User: The target is a predicted metalloprotease from bacteria.
Target sequence: MQVRCLKKERNALTVRLELQADYLAGVVARYQKDKGYLDPGDIEEAVSAAWSIGDDTIQKKAQGYVKPESFTHGSSEDRVRWFKKGYEAGDLSDWDTFNRKSI
Starting binder, an 85-residue minibinder: GKYLYIIIPFMKKISSKDEIPSKIITLGETFLVVGKLFGNKELIKKGLEPFEMLMKKLDEKQKEKAEKMKKKMEKEVKKMEKEEQ

The predicted pose of the binder on its target:
């Protein structure tokens, strides 16, 4: 993990960890929906939260351009997509962001 | 809703960690807390899969911390299995 040529692998792994967390958040939100615990606007707020922490969104605000090779959290689009996947599934059937060819 | 108060902080907590071992441990904690909250042992068991896969890549000090979290998750699953009997 100290070798420079491994940084790309660390970043990719870190992104996959973040997207898995987003999927889990979606599963929890679905469980809450099914229990009648959600208020109008709650899912939109969760989507907005996932969007706000995407690397491209942060980089555009900070520097005006995007460097995908530097992503450590994933794009806003990917984070929202994985949240929605968990929400739509409502279970762990598609949880695995690590053993996938692409995310 | 009060349950979004749980979801959003977990997403941000994992994102705030700089090191892979810390993210792994935090993800495990998330599975444990959520599994306990919903009485869902299968959710905790699924969280063990990334621990098994990623622990092989950790150094000895980092493995120690991850192993403690893994044992907490396993203990909770066993507790839930007893309560089903």
């Amino acid at each position: 993990m100290q070798v420079r040529c491994l940084k790309k692998e660390r970043n990719a792994l870190t992104v996959r960890l973040e997207l898995q967390a987003d999927y889990l958040a979606g599963v929890v939100a679905r469980y809450q929906k099914d229990k009648g615990y959600l208020d109008p606007g709650d899912i939109e707020e969760a989507v907005s939260a996932a969007w706000s922490i995407g690397d491209d969104t942060i980089q555009k605000k900070a520097q005006g351009y995007v460097k995908p090779e530097s992503f450590t959290h994933g794009s806003s689009e990917d984070r929202v997509r994985w949240f929605k996947k968990g929400y739509e599934a409502g279970d762990l059937s598609d949880w695995d962001t690590f053993n996938r060819k692409s995310i | 809703g009060k349950y979004l108060y749980i979801i959003i902080p977990f997403m941000k907590k994992i994102s705030s960690k700089d090191e892979i071992p810390s993210k792994i441990i935090t993800l495990g904690e998330t599975f444990l807390v959520v599994g306990k909250l919903f009485g869902n042992k299968e959710l905790i068991k699924k969280g063990l899969e990334p621990f098994e896969m990623l622990m092989k890549k950790l150094d000895e000090k980092q493995k120690e911390k991850a192993e403690k979290m893994k044992k907490k998750m396993e203990k909770e699953v066993k507790k839930m299995e007893k309560e089903e009997q």
All the structures we discuss are modelled, and the binding verdicts are calculated from those modelled interfaces, not measured. The first round changes Pro50 to Ser, in the binder's helix 3. What does it do?

Reply: It is predicted to be beneficial, so Ser50 is carried forward in the new parent. The starting design has no reliable placement on the target, so there are no earlier contacts to compare. With Ser50 the model settles, and the serine hydrogen-bonds to the target's Gln20. A likely reason is that serine suits a helix better than proline, which tends to disrupt one, and it also brings a small polar group to a polar neighbor.

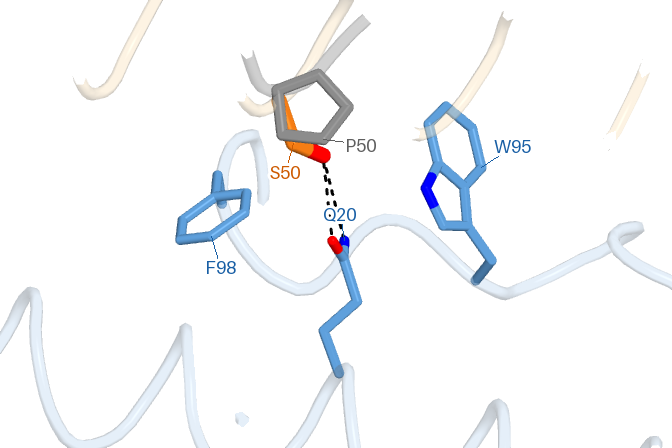
Pro50 to Ser on the binder, with the old side chain in gray, the new one in orange and target residues Gln20, Trp95 and Phe98 in blue. In every panel, a dashed line is a polar contact in that particular model; some don't hold up in repeat predictions, and the text doesn't count them.

User: Next, two changes together: Tyr3 to Pro in helix 1 and Ser50 to Thr in helix 3.

Reply: The pair is predicted to be neutral, and the parent stays as it was. Tyr3 had a backbone hydrogen bond to the target's Gln32 and lay against Gln32 and Tyr37. Pro3 loses that bond but still touches both residues, and adds Leu38. Thr50 gives up the bond to Gln20 and rests on Trp95 and Phe98 instead. Elsewhere, a backbone bond from the binder's Ser15 to the target's His73 disappears. Losses and gains may roughly cancel, though the pair cannot show what each change contributes.

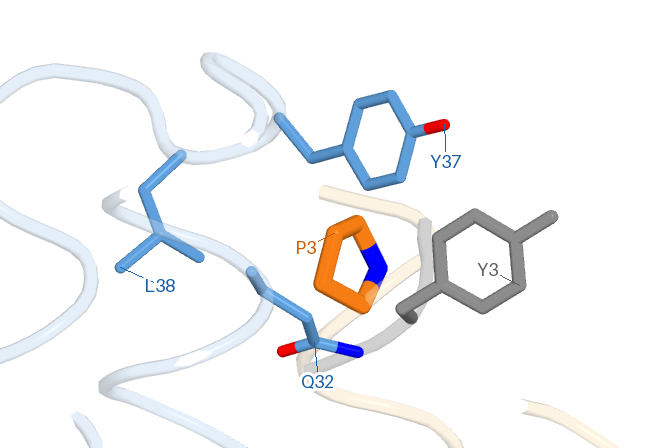
Tyr3 to Pro, shown with target residues Gln32, Tyr37 and Leu38.

User: What about Lys23 to His, in helix 2? That swaps a long, positively charged chain for a shorter ring that is mostly uncharged.

Reply: It is predicted to be strongly deleterious, and the parent is kept. Lys23 forms a salt bridge with the target's Glu18 and lies along Thr14 and Leu17. With histidine, the model no longer places the binder dependably, so no replacement contacts can be read. Losing most of the positive charge opposite Glu18 is a plausible cause.

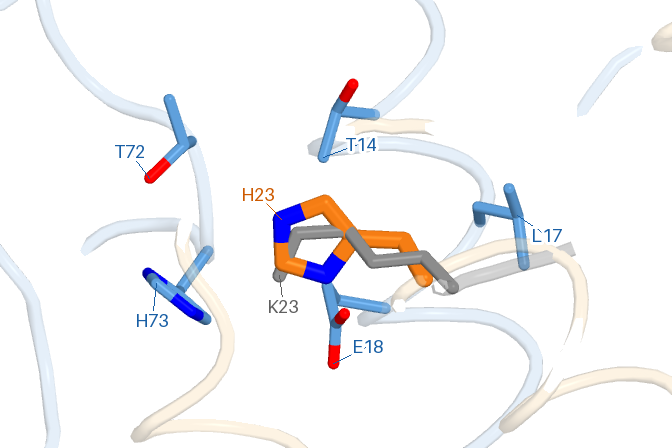
Lys23 to His, shown with target residues Thr14, Leu17, Glu18, Thr72 and His73.

User: Now Leu27 to Tyr, also in helix 2, a larger side chain with a hydroxyl group.

Reply: This one is expected to be a weaker binder than the parent, so Leu27 remains. The leucine nestles against the target's Leu17 and Ala21, both nonpolar. Once tyrosine replaces it, the docked arrangement becomes uncertain. The extra bulk and polarity may be a poor match for that greasy spot.

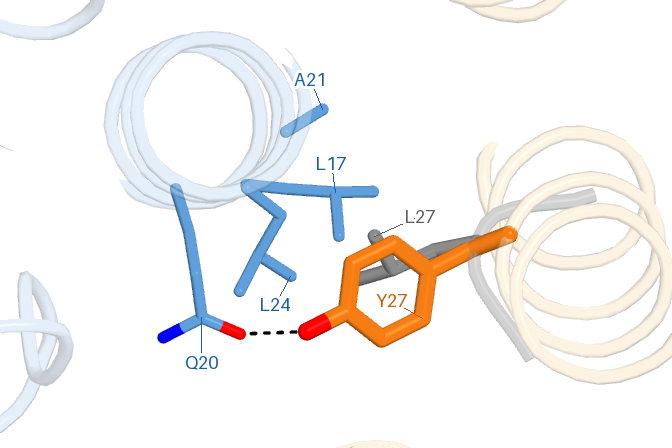
Leu27 to Tyr, shown with target residues Leu17, Gln20, Ala21 and Leu24.

User: Ile7 to Val, in helix 1, is much gentler: one carbon fewer.

Reply: Neutral, by the prediction, and the parent does not change. Isoleucine touches the target's Ala25 and Val28, and valine touches the same two. Both are branched, nonpolar side chains of similar size, which probably explains why so little happens.

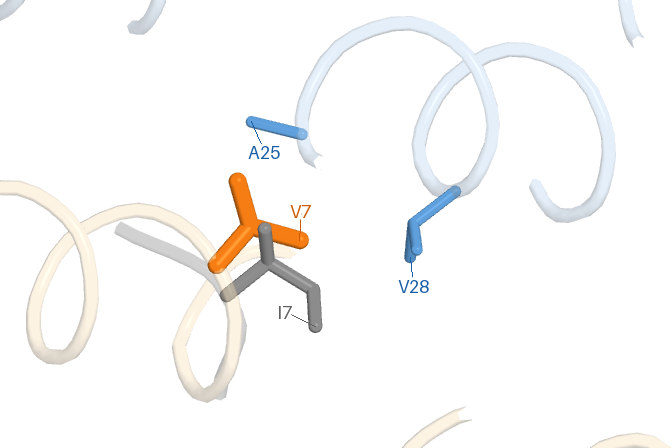
Ile7 to Val, shown with target residues Ala25 and Val28.

User: Then a double change: Ser15 to His in helix 1 with Phe31 to Arg in helix 2.

Reply: Together they are predicted to be strongly deleterious, and neither is kept. Ser15 hydrogen-bonds to the target's Glu18 and Arg79, and its backbone bonds to His73. Phe31 sits on Leu24. In the variant, neither new residue has a trustworthy position. Histidine is bulkier than serine, and arginine puts a charge where an aromatic ring met a leucine. Either could be responsible, and the round does not separate them.

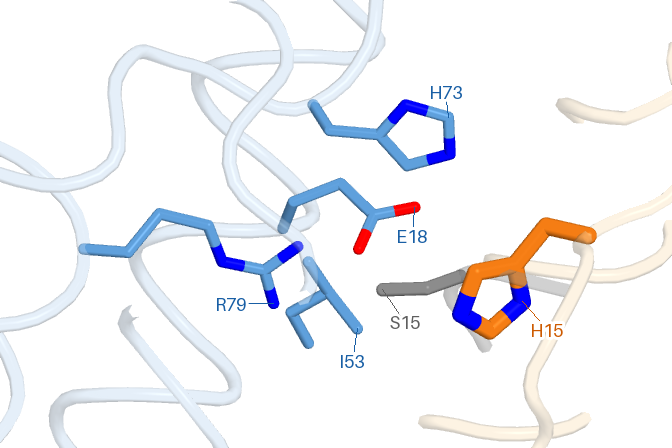
Ser15 to His, laid onto the earlier design's pose, with target residues Glu18, Ile53, His73 and Arg79.

User: Another pair, both in helix 3: Leu43 to Glu and Ser50 to Trp.

Reply: The variant is expected to be a weaker binder, so the parent holds. Leu43 packs against the target's Leu92, and Ser50 bonds to Gln20. Neither contact can be traced in the variant, whose placement is unreliable. An acidic group facing a leucine is an unfavorable exchange, and tryptophan is far larger than serine, but the blame cannot be divided between them.

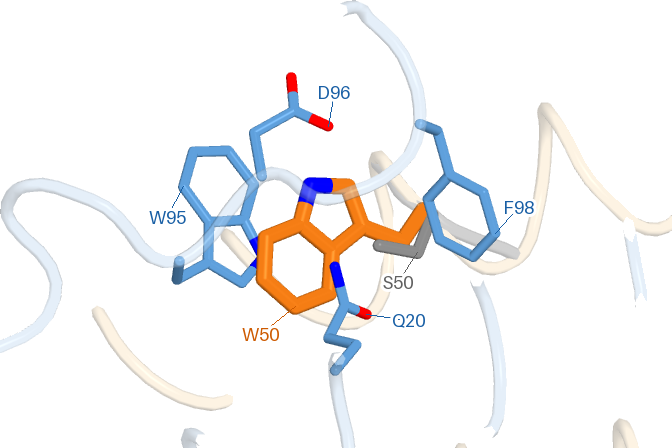
Ser50 to Trp, laid onto the earlier design's pose, with target residues Gln20, Trp95, Asp96 and Phe98.

User: Phe31 to Trp, by itself. One aromatic side chain for a larger one.

Reply: On its own it is predicted to be neutral, and Phe31 stays in the parent. The contacts do grow: phenylalanine meets only the target's Leu24, whereas tryptophan meets Leu24, Gln20 and Leu92 and hydrogen-bonds to Gln20. The binder's Ile14 also gains a contact with Leu17, while Ser15 loses its backbone bond to His73. More contacts, then, need not mean a better predicted binder.

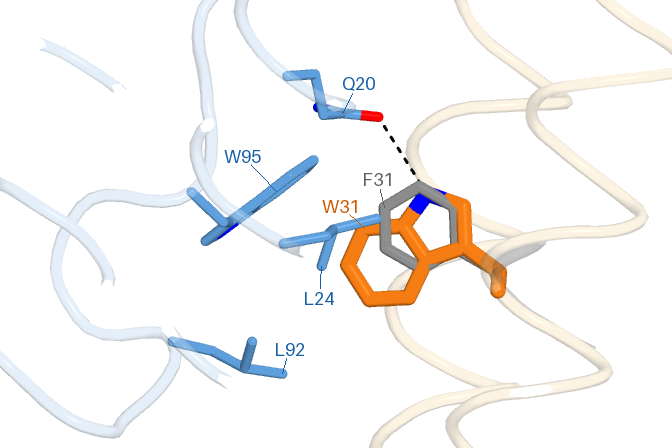
Phe31 to Trp, shown with target residues Gln20, Leu24, Leu92 and Trp95.

User: And Ser50 to Thr, this time without the change at Tyr3?

Reply: Again the prediction is neutral, and serine is retained. Threonine swaps the hydrogen bond to Gln20 for packing on Phe98, and the Ser15 backbone bond to His73 is lost here too. Threonine is still small and still has a hydroxyl, which may be why position 50 tolerates it.

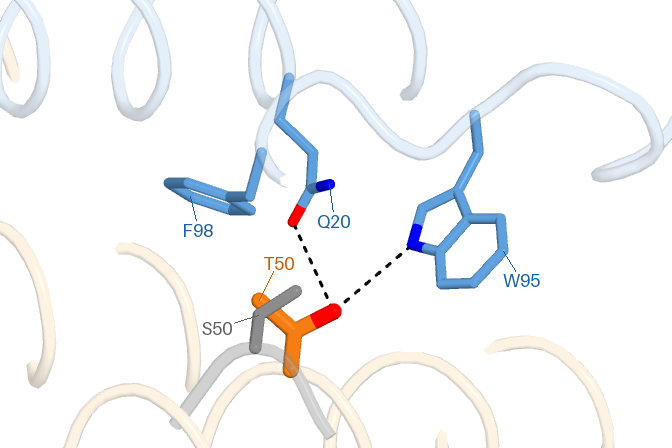
Ser50 to Thr, shown with target residues Gln20, Trp95 and Phe98.

User: Next come Phe31 to Met in helix 2 and Glu49 to Arg in helix 3.

Reply: That combination is predicted to be deleterious, and the parent stands. Phe31 had been resting on the target's Leu24 and Glu49 on Trp95; with both replaced, the model loses a dependable placement. Methionine is nonpolar but not aromatic, and arginine reverses the charge at position 49. Which of the two matters more is left open.

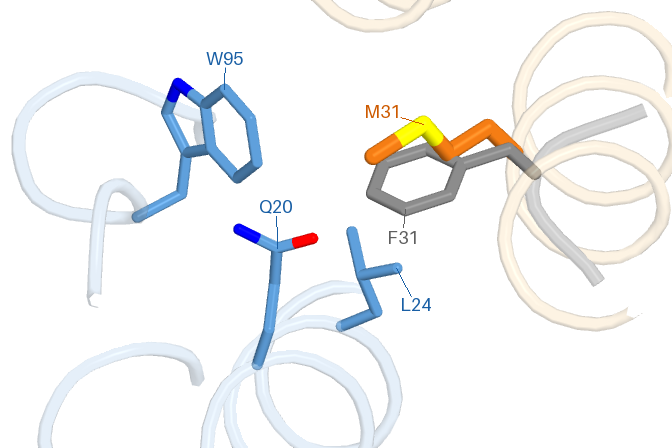
Phe31 to Met, shown with target residues Gln20, Leu24 and Trp95.

User: Lys23 to Arg keeps the positive charge. It is paired with Phe38 to Leu, both in helix 2.

Reply: Even so, the pair is predicted to be strongly deleterious, and it is dropped. Lys23 offers its salt bridge to Glu18 and contacts with Thr14 and Leu17, while Phe38 packs on Val28 and Tyr31. None of these can be confirmed in the variant. If arginine is at fault, charge alone is not enough at position 23; if the loss of the aromatic ring is at fault, arginine might be harmless. The round cannot decide.

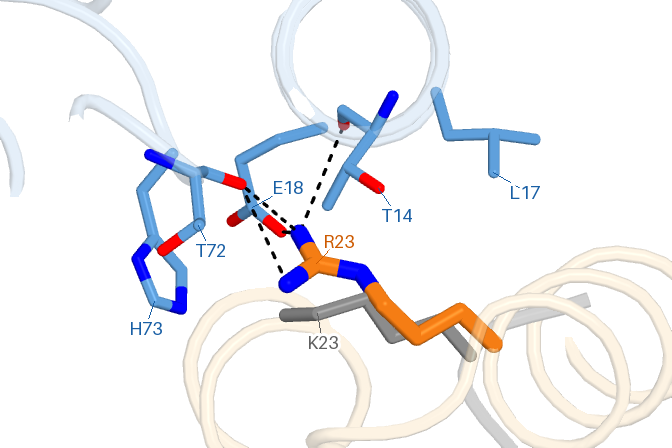
Lys23 to Arg, shown with target residues Thr14, Leu17, Glu18, Thr72 and His73.

User: Leu4 to Ala, in helix 1, trims a side chain almost to nothing.

Reply: It is expected to bind more weakly than the parent, so Leu4 is kept. The leucine lies against the target's Asp42, and the alanine variant has no settled pose from which to read contacts. Alanine is probably too short to fill the same space.

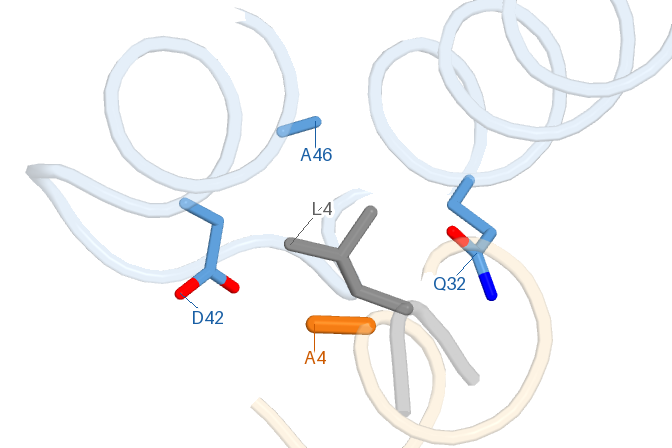
Leu4 to Ala, shown with target residues Gln32, Asp42 and Ala46.

User: Now Phe31 to Trp returns, accompanied by Ile24 to Thr. Both are in helix 2.

Reply: This pair is predicted to be beneficial, and both changes enter the parent. Trp31 again bonds to the target's Gln20 and packs on Gln20, Leu24 and Leu92, now reaching Trp95 as well. Position 24 makes only a marginal contact with Leu17, before and after. Leu4 gains Ala29 and Ala46, while Tyr3 loses Tyr37 and Ser15 loses its backbone bond to His73. Since Trp31 alone was neutral, the gain appears only with the combination. Thr24 was never tried alone, and its contacts do not explain its part.

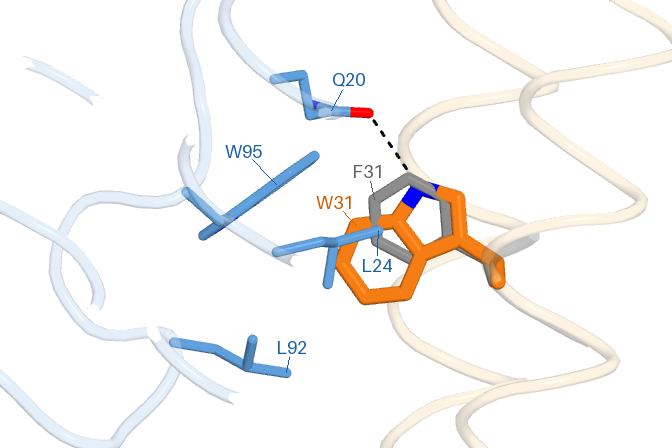
Phe31 to Trp, from the pair with Ile24 to Thr, shown with target residues Gln20, Leu24, Leu92 and Trp95.

User: From that new parent, Lys12 to Tyr in helix 1 and Ile20 to Asp in helix 2.

Reply: Strongly deleterious, according to the prediction, and the parent is unchanged. Lys12 only grazes the target's Ala49, but Ile20 packs on Arg10 and Leu13. The variant gives no dependable view of either replacement. Aspartate trades a greasy side chain for a charged one beside Leu13, which may well hurt, though the change at Lys12 cannot be cleared.

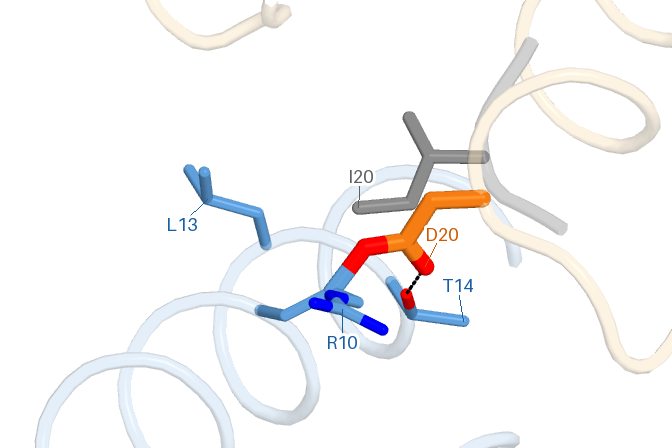
Ile20 to Asp, shown with target residues Arg10, Leu13 and Thr14.

User: Position 4 again, in the other direction: Leu4 to Phe.

Reply: It is predicted to be deleterious, and leucine stays. Curiously, phenylalanine keeps every contact leucine had, with the target's Ala29, Asp42 and Ala46 and the backbone bond to Gln32, and adds Leu38. The visible cost is elsewhere: the binder's Met11 lets go of Ala50. Perhaps the larger ring shifts its surroundings, so that position 4 suits neither a much smaller nor a larger side chain.

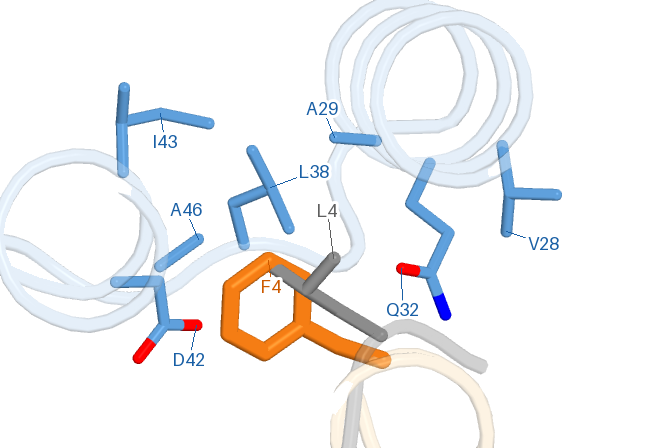
Leu4 to Phe, shown with target residues Val28, Ala29, Gln32, Leu38, Asp42, Ile43 and Ala46.

User: In helix 3, Glu49 to Trp together with Lys57 to Ile?

Reply: The two together are predicted to be strongly deleterious, so neither is adopted. Glu49 lies against the target's Trp95 and Lys57 against Leu13, and the variant has no reliable arrangement to replace them. Both changes remove a charge and add a nonpolar side chain. The old contacts alone would not have foretold so large a drop, and the effects remain tangled.

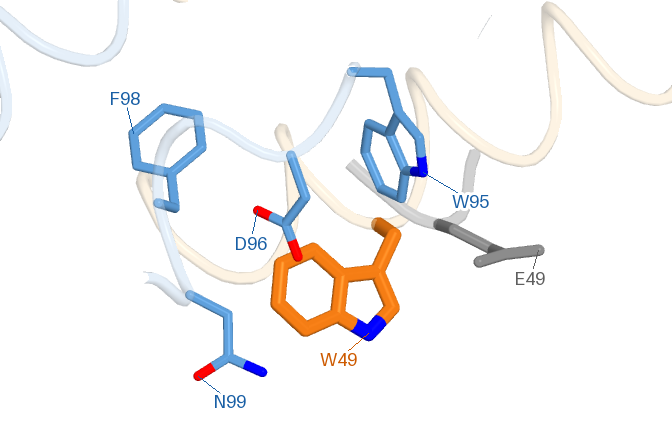
Glu49 to Trp, shown with target residues Trp95, Asp96, Phe98 and Asn99.

User: Two nonpolar swaps in helix 1: Ile8 to Leu and Met11 to Phe.

Reply: They are expected to make a much weaker binder, and the parent is kept. Ile8 packs on the target's Ala46, but Leu8 finds no lasting contact. Met11 touches Ala25 and Ala50; Phe11 touches Asp22 instead. Contacts from Gly1 to Asp39 and Leu4 to Ala46 also go, despite small gains at Ser15 and Val34. The shape of a nonpolar side chain seems to matter here, not just its greasiness, though the two changes are not separated.

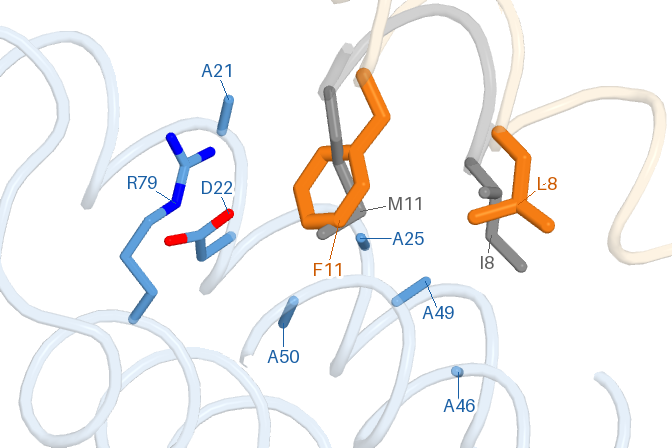
Ile8 to Leu and Met11 to Phe, shown with target residues Ala21, Asp22, Ala25, Ala46, Ala49, Ala50 and Arg79.

User: Phe38 to Met in helix 2 and Leu43 to Ile in helix 3 make another nonpolar pair.

Reply: Predicted to be strongly beneficial, this pair joins the parent. Yet the contacts scarcely move: Phe38 packs on the target's Val28 and Tyr31, Met38 on Val27 and Tyr31, and position 43 stays on Leu92. Both changes preserve nonpolar character, but the contacts do not explain so large a gain or show which change drives it.

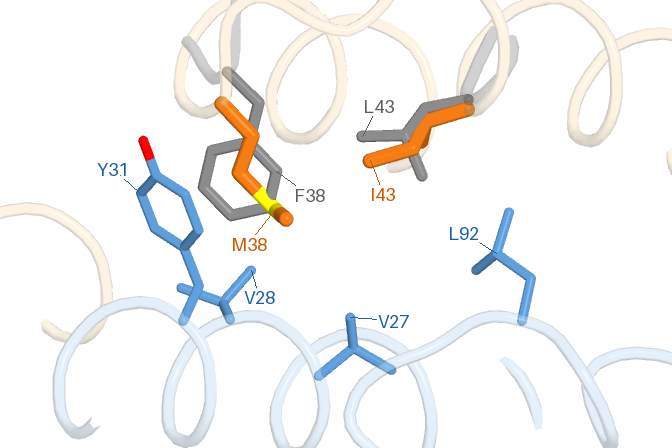
Phe38 to Met and Leu43 to Ile, shown with target residues Val27, Val28, Tyr31 and Leu92.

User: And Met11 to Asp in helix 1 with Val34 to Phe in helix 2?

Reply: Strongly deleterious, by the prediction, so both are left out. Met11 sits on the target's Ala25 and Ala50, and Val34 on Val28; the variant offers no trustworthy pose. A negative charge among alanines is a likely problem, but the bulkier Phe34 may contribute.

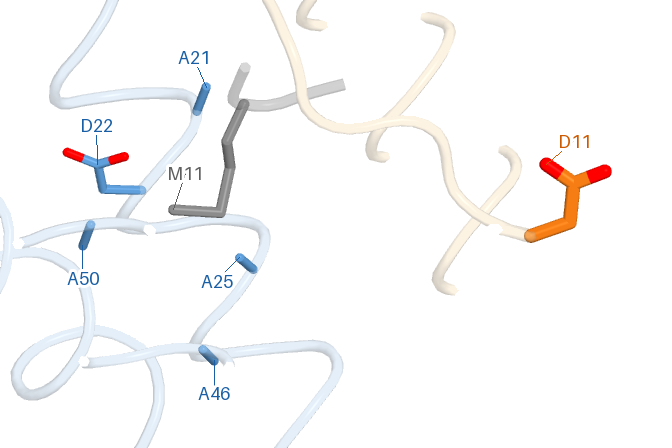
Met11 to Asp, laid onto the earlier design's pose, with target residues Ala21, Asp22, Ala25, Ala46 and Ala50.

User: Which design comes out best overall?

Reply: The parent that entered that last round, carrying Thr24, Trp31, Met38, Ile43 and Ser50. It is expected to be a much stronger binder than the starting design, and its modelled interface is well defined.
Best design: GKYLYIIIPFMKKISSKDEIPSKTITLGETWLVVGKLMGNKEIIKKGLESFEMLMKKLDEKQKEKAEKMKKKMEKEVKKMEKEEQ

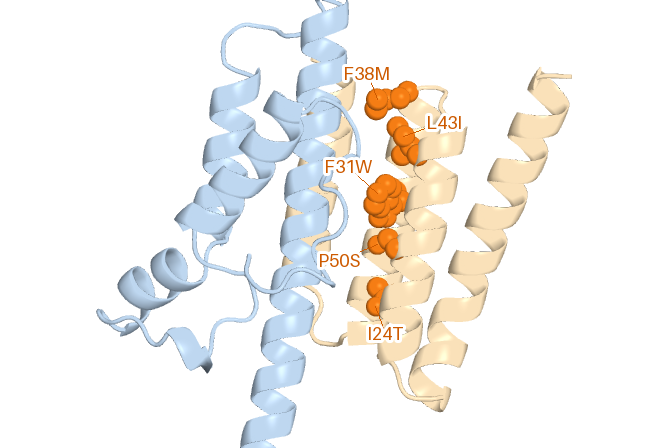
The whole modelled complex, with the target in pale blue, the binder in pale orange and the side chains that differ from the start as orange spheres.

User: So what does this target want from a binder?

Reply: The predictions favor a largely nonpolar surface with a few well-placed polar groups.

In helix 1, they favor leucine at position 4, since both alanine and phenylalanine do worse. Position 7 accepts isoleucine or valine against Ala25 and Val28. Ile8 and Met11 are best left alone: both rounds that alter Met11 fail badly, though each includes another change. Ser15, bonded to Glu18 and Arg79, also looks worth keeping.

In helix 2, Lys23 pairs with Glu18, and histidine there is clearly disfavored; arginine fails only alongside another change. Leu27 suits Leu17 and Ala21 better than tyrosine does. Ile20 and Val34 belong to the same nonpolar face. Trp31 reaches Gln20, Leu24, Leu92 and Trp95, but its benefit shows only together with Thr24. Met38 and Ile43, the latter in helix 3, are favored as a pair.

Further along helix 3, position 50 wants something small with a hydroxyl: serine, or threonine at no predicted cost. Glu49 and Lys57 are safest unchanged, on evidence from combined changes only. Met53 and Leu54, never varied, cover Trp95, Phe98, Leu13 and Leu17 in the final model.

What to avoid, then, is chiefly acidic side chains facing the target's nonpolar patches, and extra bulk where the fit is already close. Those warnings rest partly on paired changes, and a longer list of contacts is no guarantee of a better prediction.